Client: The target is an ArsR family transcriptional regulator from Anoxynatronum.
Target sequence: MPHNSDNTTMIQLQQAADLLKAMGHPVRLCILKRLTDRGVTNVQQLQHCLSVPQSTVSQHLAVLRNAGIIQGQRQGLEIHYQIIHPQVPALIHQLQLSMNDDSSP
Starting binder, a 68-residue minibinder: MSKEMEEKWEKLDELSEKFGDFVDEAIKELKKALKEGISEEEIRELVDEIAKMFLELAKEMFKEAQKI

Structure prediction before any mutation:
């Protein structure tokens, strides 16, 4: 008697854990918020807005890219990044909405 | 980079590690619950509790991200 639904659920849980851990850094959350707000950005804009070294931005972009959350596309001498994971913009938006609700007594 | 800046970056990394540890533990609890065959109602309650704790940790991390 096969129990394929249990195996699929375990795989989906592990995939969700991997996604959350890839998002789970203050710098990476800032990158994702900017991408959610602006749609597309490049490394220079991220460095300027975040006041972090280029090597730090590049390391966090690599984590997000390797997790399948963002994609870079070369445009001449620049690389433009955008979110490609369908659930990530909604997750970022829900985090922002939840922070606003804390103002209730 | 100054020593103050290095300590700030180390704190951000520590928050990320704390968050990752929570995610690992939460997934381990969900996997164990699924293997033990608890009811759908009990699974739903566990997921709801984990989601609330996840949201709290994510809010803390997002607040620190806004200080950058």
What is the site like?

Consultant: It is largely helical and nonpolar, running from the target's Met10 past Leu20 to Pro26 and Leu29, and taking in Leu95 and Met99. Two binder helices lie against it. All structures and effects here are computational predictions of the interface, not measurements.

Client: Round 1 makes Leu12Ala and Phe62Leu. The binder's Leu12 touches the target's Pro26, and Phe62 touches Leu29, Lys33, Gln96 and Met99. How does recognition change?

Consultant: Predicted recognition is about the same, so the start remains the current lead. Ala12 still reaches Pro26, and Leu62 meets the target's Leu29, Leu95 and Met99. Smaller nonpolar side chains seem adequate here.

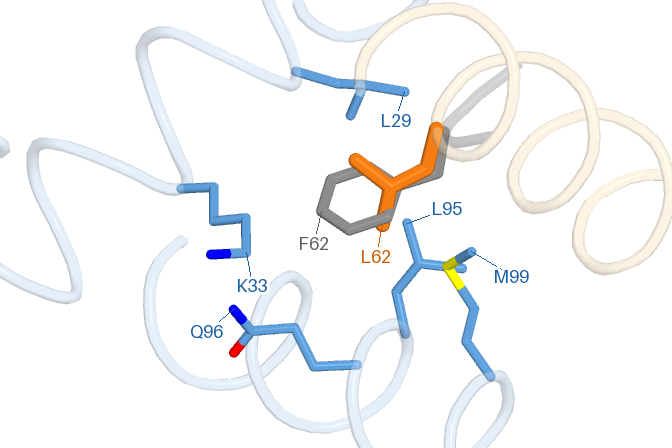
Phe62Leu near the target's Leu29, Leu95 and Met99, with the old side chain gray, the new one orange and target residues blue. Dashes in these pictures mark polar contacts in a single prediction; the text counts only contacts that most of the models share.

Client: Round 2 pairs Phe62Leu with Ala58Met. Ala58 touches the target's Leu95. Is the hold reduced?

Consultant: No, the modelled hold is firmer, and this becomes the current lead. Met58 spans the target's Leu29 and Leu95, while Leu62 also reaches Cys30 and Lys33. Together they probably fill this nonpolar patch more completely.

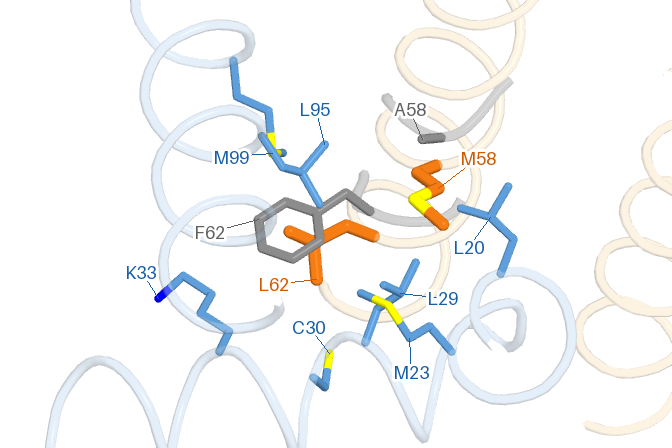
Phe62Leu and Ala58Met near the target's Leu29, Cys30 and Leu95.

Client: Round 3 makes Ile27Val, Leu55Tyr, Lys59Leu and Ile68Val. On the target, Ile27 touches Leu13 and Ala17, Leu55 touches Leu95 and Ser98, and Ile68 grazes Leu50 and Ser51. Lys59 hydrogen-bonds to Ser98 and forms a salt bridge with Asp102. Does it attach better?

Consultant: No, it is predicted to attach less well. Tyr55 gains hydrogen bonds to the target's Gln94 backbone and Ser98, but Leu59 loses both polar links and the two valines make little or no contact. Those losses may outweigh the gain.

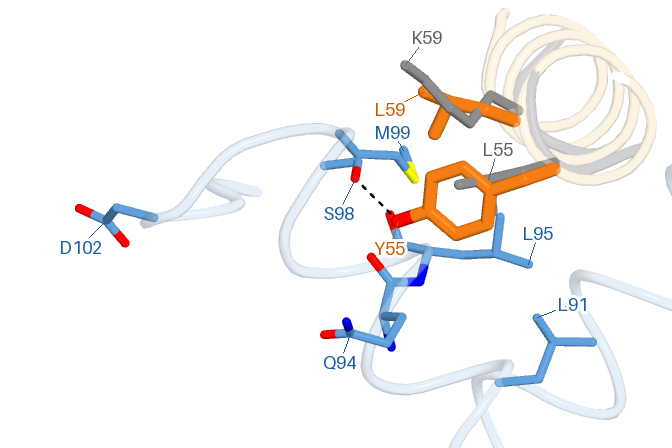
Lys59Leu and Leu55Tyr near the target's Gln94, Ser98 and Asp102.

Client: Round 4 makes Val23Gln, Ile27Tyr and Leu62Phe. Val23 touches the target's Ala17 and Lys21, Ile27 its Leu13 and Ala17, and Leu62 the patch around Leu29. How does it fare?

Consultant: Far worse in the prediction, with no reliable binding arrangement. Phe62 was tolerated in the start, so I suspect crowding near the target's Ala17, though phenylalanine might also sit badly beside the binder's Met58.

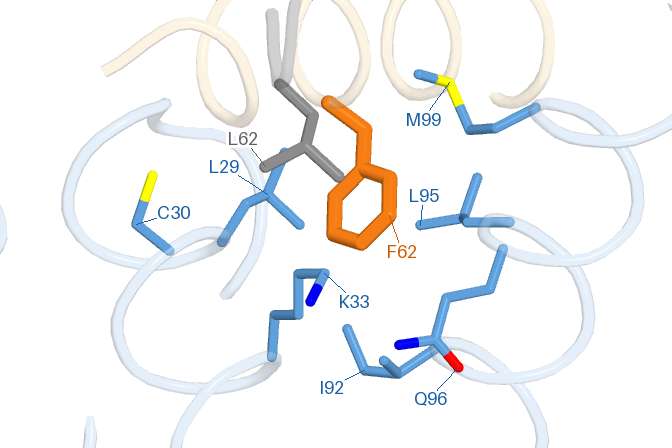
Leu62Phe near the target's Leu29, Lys33 and Met99.

Client: Round 5 makes Met5Thr, Ser16Thr and Val23Glu. Met5 grazes the target's Ser51, Ser16 hydrogen-bonds to its Gly24 backbone, and Val23 lies on Ala17 and Lys21. What happens to recognition?

Consultant: Predicted recognition worsens sharply. Thr5 makes no lasting contact, Thr16 loses the hydrogen bond, and Glu23 leaves Ala17. The bond from the binder's Asp13 to the target's His25 also goes. This stretch probably depends on a close fit.

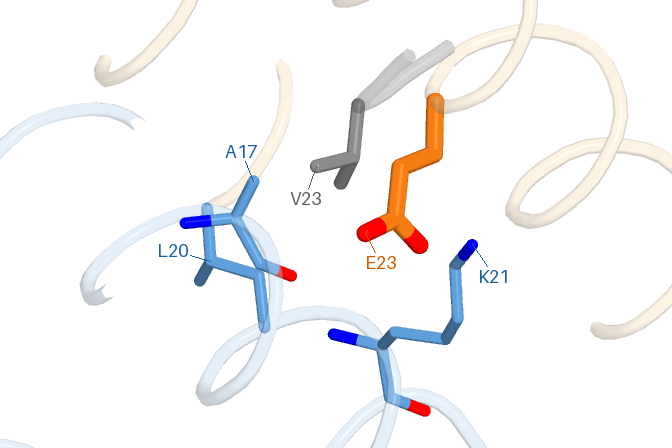
Val23Glu near the target's Ala17, Leu20 and Lys21.

Client: Round 6 makes Leu34Phe and Lys59Pro. Leu34 touches the target's Met10, and Lys59 links to Ser98 and Asp102. Does the hold weaken?

Consultant: Yes, the computed hold is much weaker. Phe34 adds the target's Asp6 and Asn7, but Pro59 loses both polar links. Proline also lacks a backbone NH and may distort the helix.

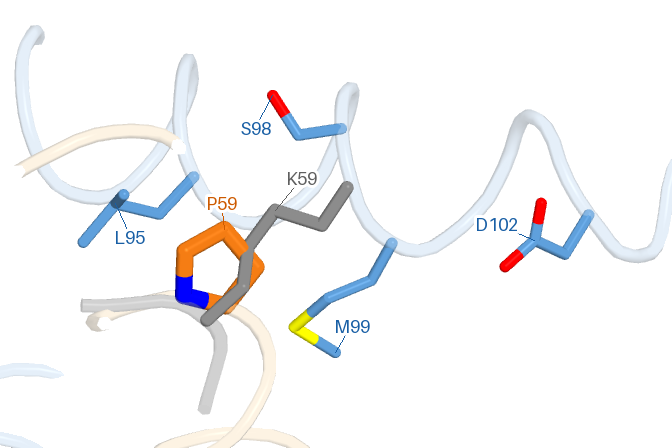
Lys59Pro near the target's Leu95, Ser98 and Asp102.

Client: Round 7 makes Leu12Ala and Leu46Arg. Leu12 rests on the target's Pro26, while Leu46 has no regular partner there. Is attachment better?

Consultant: No, it is predicted to be about as before, so neither is kept. Ala12 again reaches Pro26 and Arg46 stays off the interface, suggesting that neither leucine contributes much.

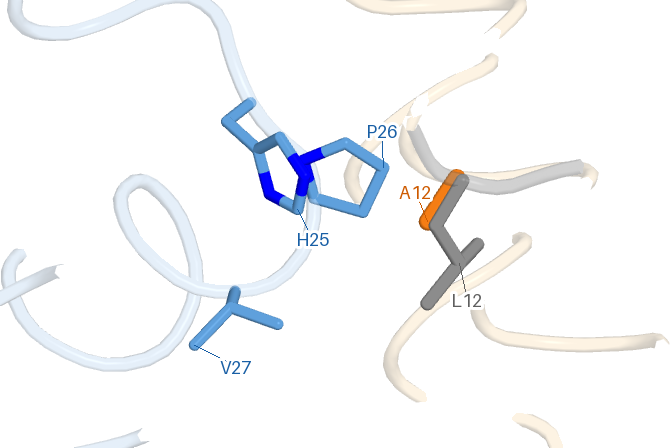
Leu12Ala near the target's His25, Pro26 and Val27.

Client: Round 8 makes Asp24Glu, Leu55Gln, Ala65Val and Gln66Ser. On the target, Asp24 pairs with Lys21, Leu55 touches Leu95 and Ser98, Ala65 touches Pro26, and Gln66 brushes Lys33 and Met99. How does it compare?

Consultant: It fares about equally in the model, and the current lead stands. Glu24 keeps the salt bridge, Gln55 trades Leu95 for a hydrogen bond to Ser98, Val65 adds Cys30, and Ser66 loses contact. Small gains and losses may cancel.

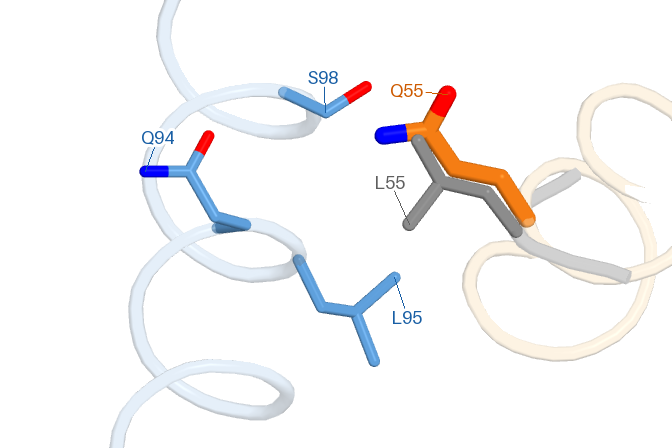
Leu55Gln near the target's Gln94, Leu95 and Ser98.

Client: Round 9 makes Val23Leu, Asp24Asn and Phe54Tyr. Val23 touches the target's Ala17 and Lys21, Asp24 pairs with that lysine, and Phe54 touches Leu20. How is recognition affected?

Consultant: Predicted recognition is far worse, and the binder cannot be placed with confidence. Extra bulk at 23, lost charge at 24 or a hydroxyl beside the target's Leu20 could each be responsible.

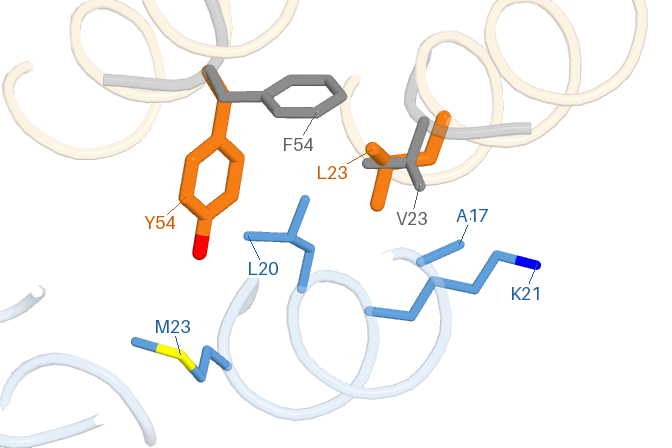
Val23Leu and Phe54Tyr near the target's Ala17, Leu20 and Lys21.

Client: Round 10 makes Leu55Asn, Leu62Val and Lys63Pro. Leu55 touches the target's Leu95 and Ser98, Leu62 spans Leu29 to Met99, and Lys63 touches Met99 and pairs with Asp102. Is the hold reduced?

Consultant: Yes, the expected hold drops greatly. Asn55 only hydrogen-bonds to Ser98, Val62 keeps only Met99, and Pro63 loses contact. Shorter side chains and a helix-breaking proline plausibly loosen the second helix.

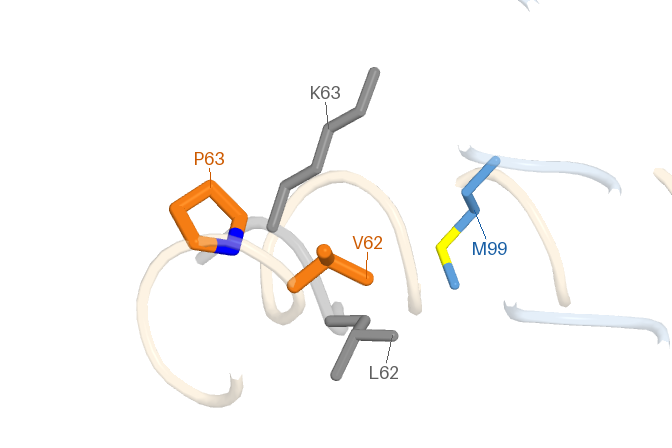
Leu62Val and Lys63Pro near the target's Met99, with the old binder superimposed on the new pose.

Client: Round 11 makes Asp13Leu, Lys35Leu, Lys59His and Leu62Trp. On the target, Asp13 hydrogen-bonds to His25, Lys35 touches Met10, Lys59 links to Ser98 and Asp102, and Leu62 lies by Leu29. Does it attach better?

Consultant: No, predicted attachment is far poorer, with no dependable complex. Leu13 on the binder cannot supply the side-chain hydrogen bond, His59 is short and mostly neutral, and Trp62 may be too large. Their effects cannot be separated.

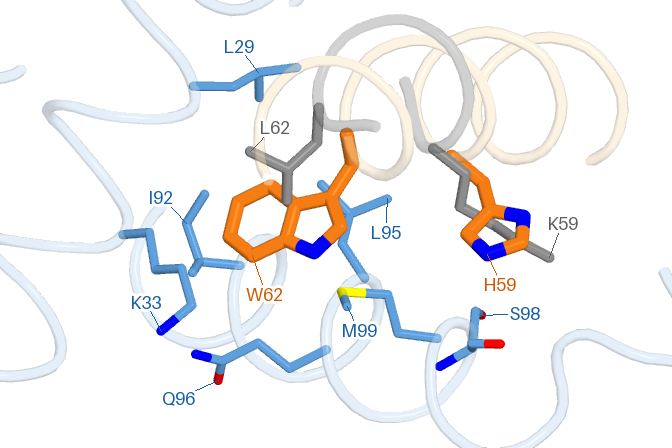
Leu62Trp and Lys59His near the target's Leu29, Ser98 and Met99.

Client: Round 12 makes Asp13Asn, Ser16Trp and Val23Gln. Asp13 and Ser16 hydrogen-bond to the target's His25 and Gly24 respectively, and Val23 touches Ala17 and Lys21. How does it fare?

Consultant: Far worse by prediction, again without a trustworthy placement. Tryptophan may not fit where serine approaches the target's backbone, and Gln23 appears in another poor variant too.

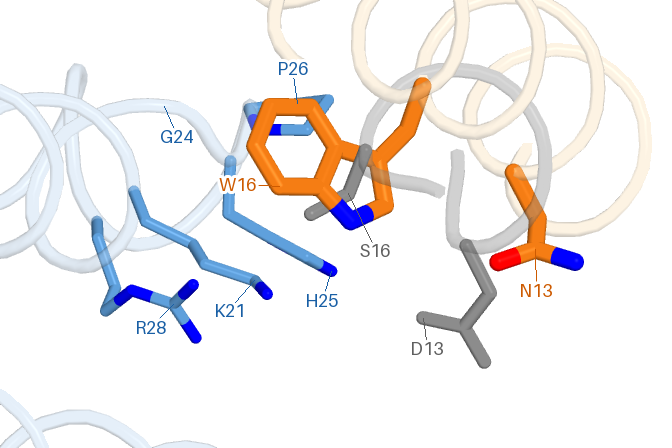
Ser16Trp and Asp13Asn near the target's Gly24, His25 and Pro26.

Client: Round 13 makes Lys31Met, Met61Leu and Ala65Gly. Lys31 touches the target's Met10 and hydrogen-bonds to Gln14, Met61 covers Gly24 through Pro26 plus Leu29, and Ala65 touches Pro26. How does recognition change?

Consultant: Predicted recognition improves, making this the current lead. Met31 gives up the hydrogen bond but lies on the target's Met10 and Leu13, which may suit a nonpolar partner. Leu61 keeps all but His25, and Gly65 only skims Pro26 and Cys30. No single mutation can take the credit.

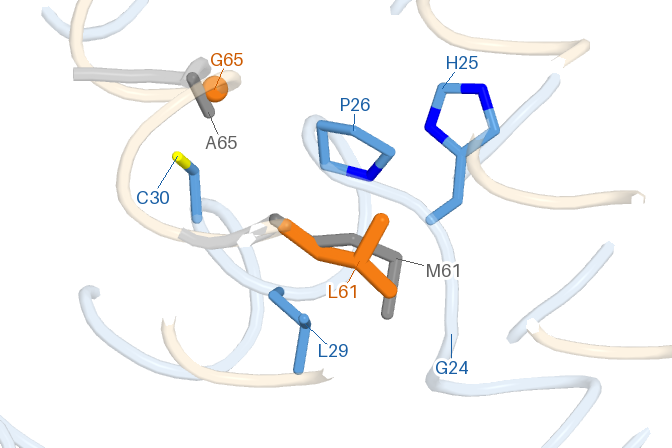
Met61Leu and Ala65Gly near the target's Gly24, Pro26 and Leu29.

Client: Round 14 makes Ile27Leu, Met31Phe, Leu55Phe and Lys63Arg. On the target, Ile27 touches Leu13 and Ala17, Met31 touches Met10 and Leu13, Leu55 touches Gln94, Leu95 and Ser98, and Lys63 now only grazes Met99. Does the hold weaken?

Consultant: No, the computed hold is firmer, and this becomes the current lead. Leu27 adds the target's Gln14, Phe31 keeps both partners, Phe55 extends to Leu91, and Arg63 forms a salt bridge with Asp102. Broader packing and the charge pair may both help.

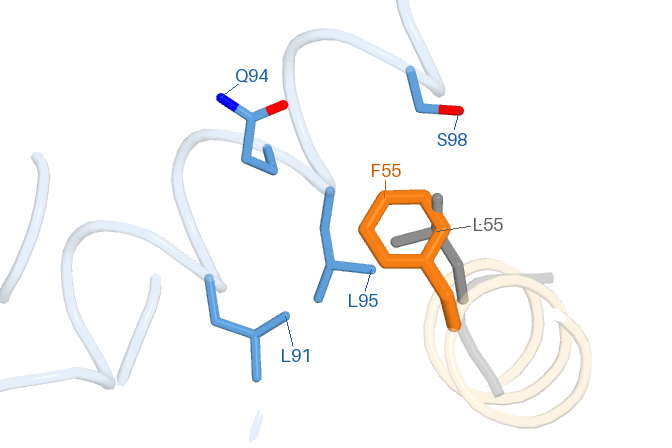
Leu55Phe near the target's Leu91, Gln94, Leu95 and Ser98.

Client: Round 15 makes Trp9Leu, Val23Tyr, Lys59Tyr and Glu64Gln. On the target, Trp9 touches Val52 and Pro53, Val23 touches Ala17, Leu20 and Lys21, Lys59 links to Ser98 and Asp102, and Glu64 touches Pro26. Is attachment better?

Consultant: No, it is modelled as attaching less well. Leu9 shifts to the target's Thr56, Tyr23 leaves Lys21, Tyr59 loses both polar links, and Gln64 hardly reaches Pro26. The binder's Leu27 also loses contacts, perhaps because Tyr23 pushes the helix outward.

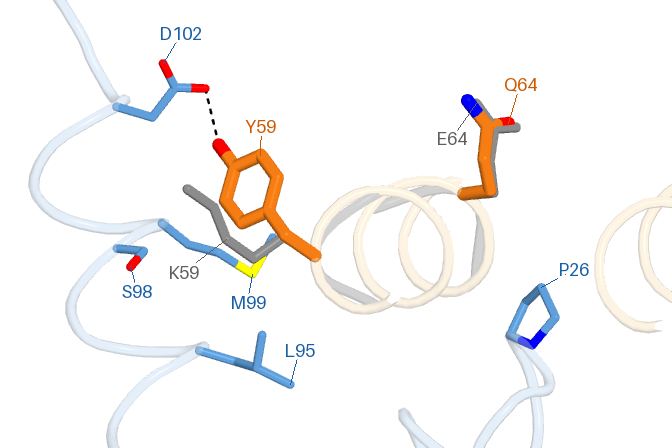
Lys59Tyr and Glu64Gln near the target's Pro26, Ser98 and Asp102.

Client: Round 16 makes Gly20Thr, Leu46Arg and Ile68Leu. Gly20 grazes the target's Lys21, Leu46 is off the interface, and Ile68 brushes Val27 and Leu50 through Val52. How does it fare?

Consultant: About equally in the prediction, so none is kept. Thr20 rests against Lys21, Arg46 stays clear, and Leu68 remains marginal. These positions seem peripheral.

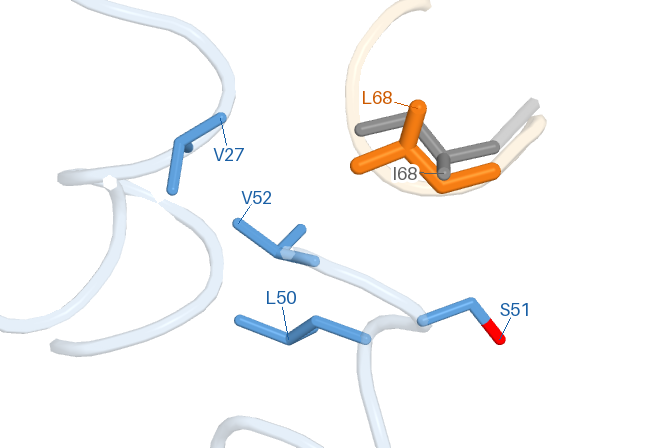
Ile68Leu near the target's Val27, Leu50 and Val52.

Client: Which design is best overall?

Consultant: The one from round 14, predicted to be far better than the start, with a confidently modelled interface. It carries Ile27Leu, Lys31Phe, Leu55Phe, Ala58Met, Met61Leu, Phe62Leu, Lys63Arg and Ala65Gly.
Final sequence: MSKEMEEKWEKLDELSEKFGDFVDEALKELFKALKEGISEEEIRELVDEIAKMFFELMKELLREGQKI

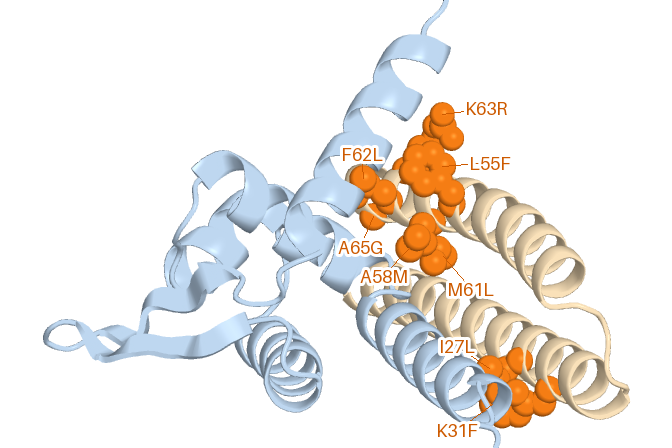
The final complex, with the target pale blue, the binder pale orange and side chains that differ from the start as orange spheres.

Client: What does this target want from a binder?

Consultant: The predictions favor broad nonpolar packing. On the first helix, the binder's Leu27 and Phe31 cover the target's surface from Met10 to Ala17. On the second, Phe55 and Met58 meet the target's Leu91 and Leu95, while Leu61 and Leu62 meet its Leu29.

They also favor a compact valine at binder position 23, a small hydrogen-bonding serine at 16, aspartate at 13 for the target's His25, an acid at 24 for its Lys21, and positive side chains at 59 and 63 for its Asp102. Binder positions 12, 20, 46 and 68 look tolerant.

They disfavor prolines in the second helix, valine or tryptophan at 62, and any tested replacement of Asp13, Ser16, Val23 or Lys59. Those mutations always came with others, so each warning is an inference.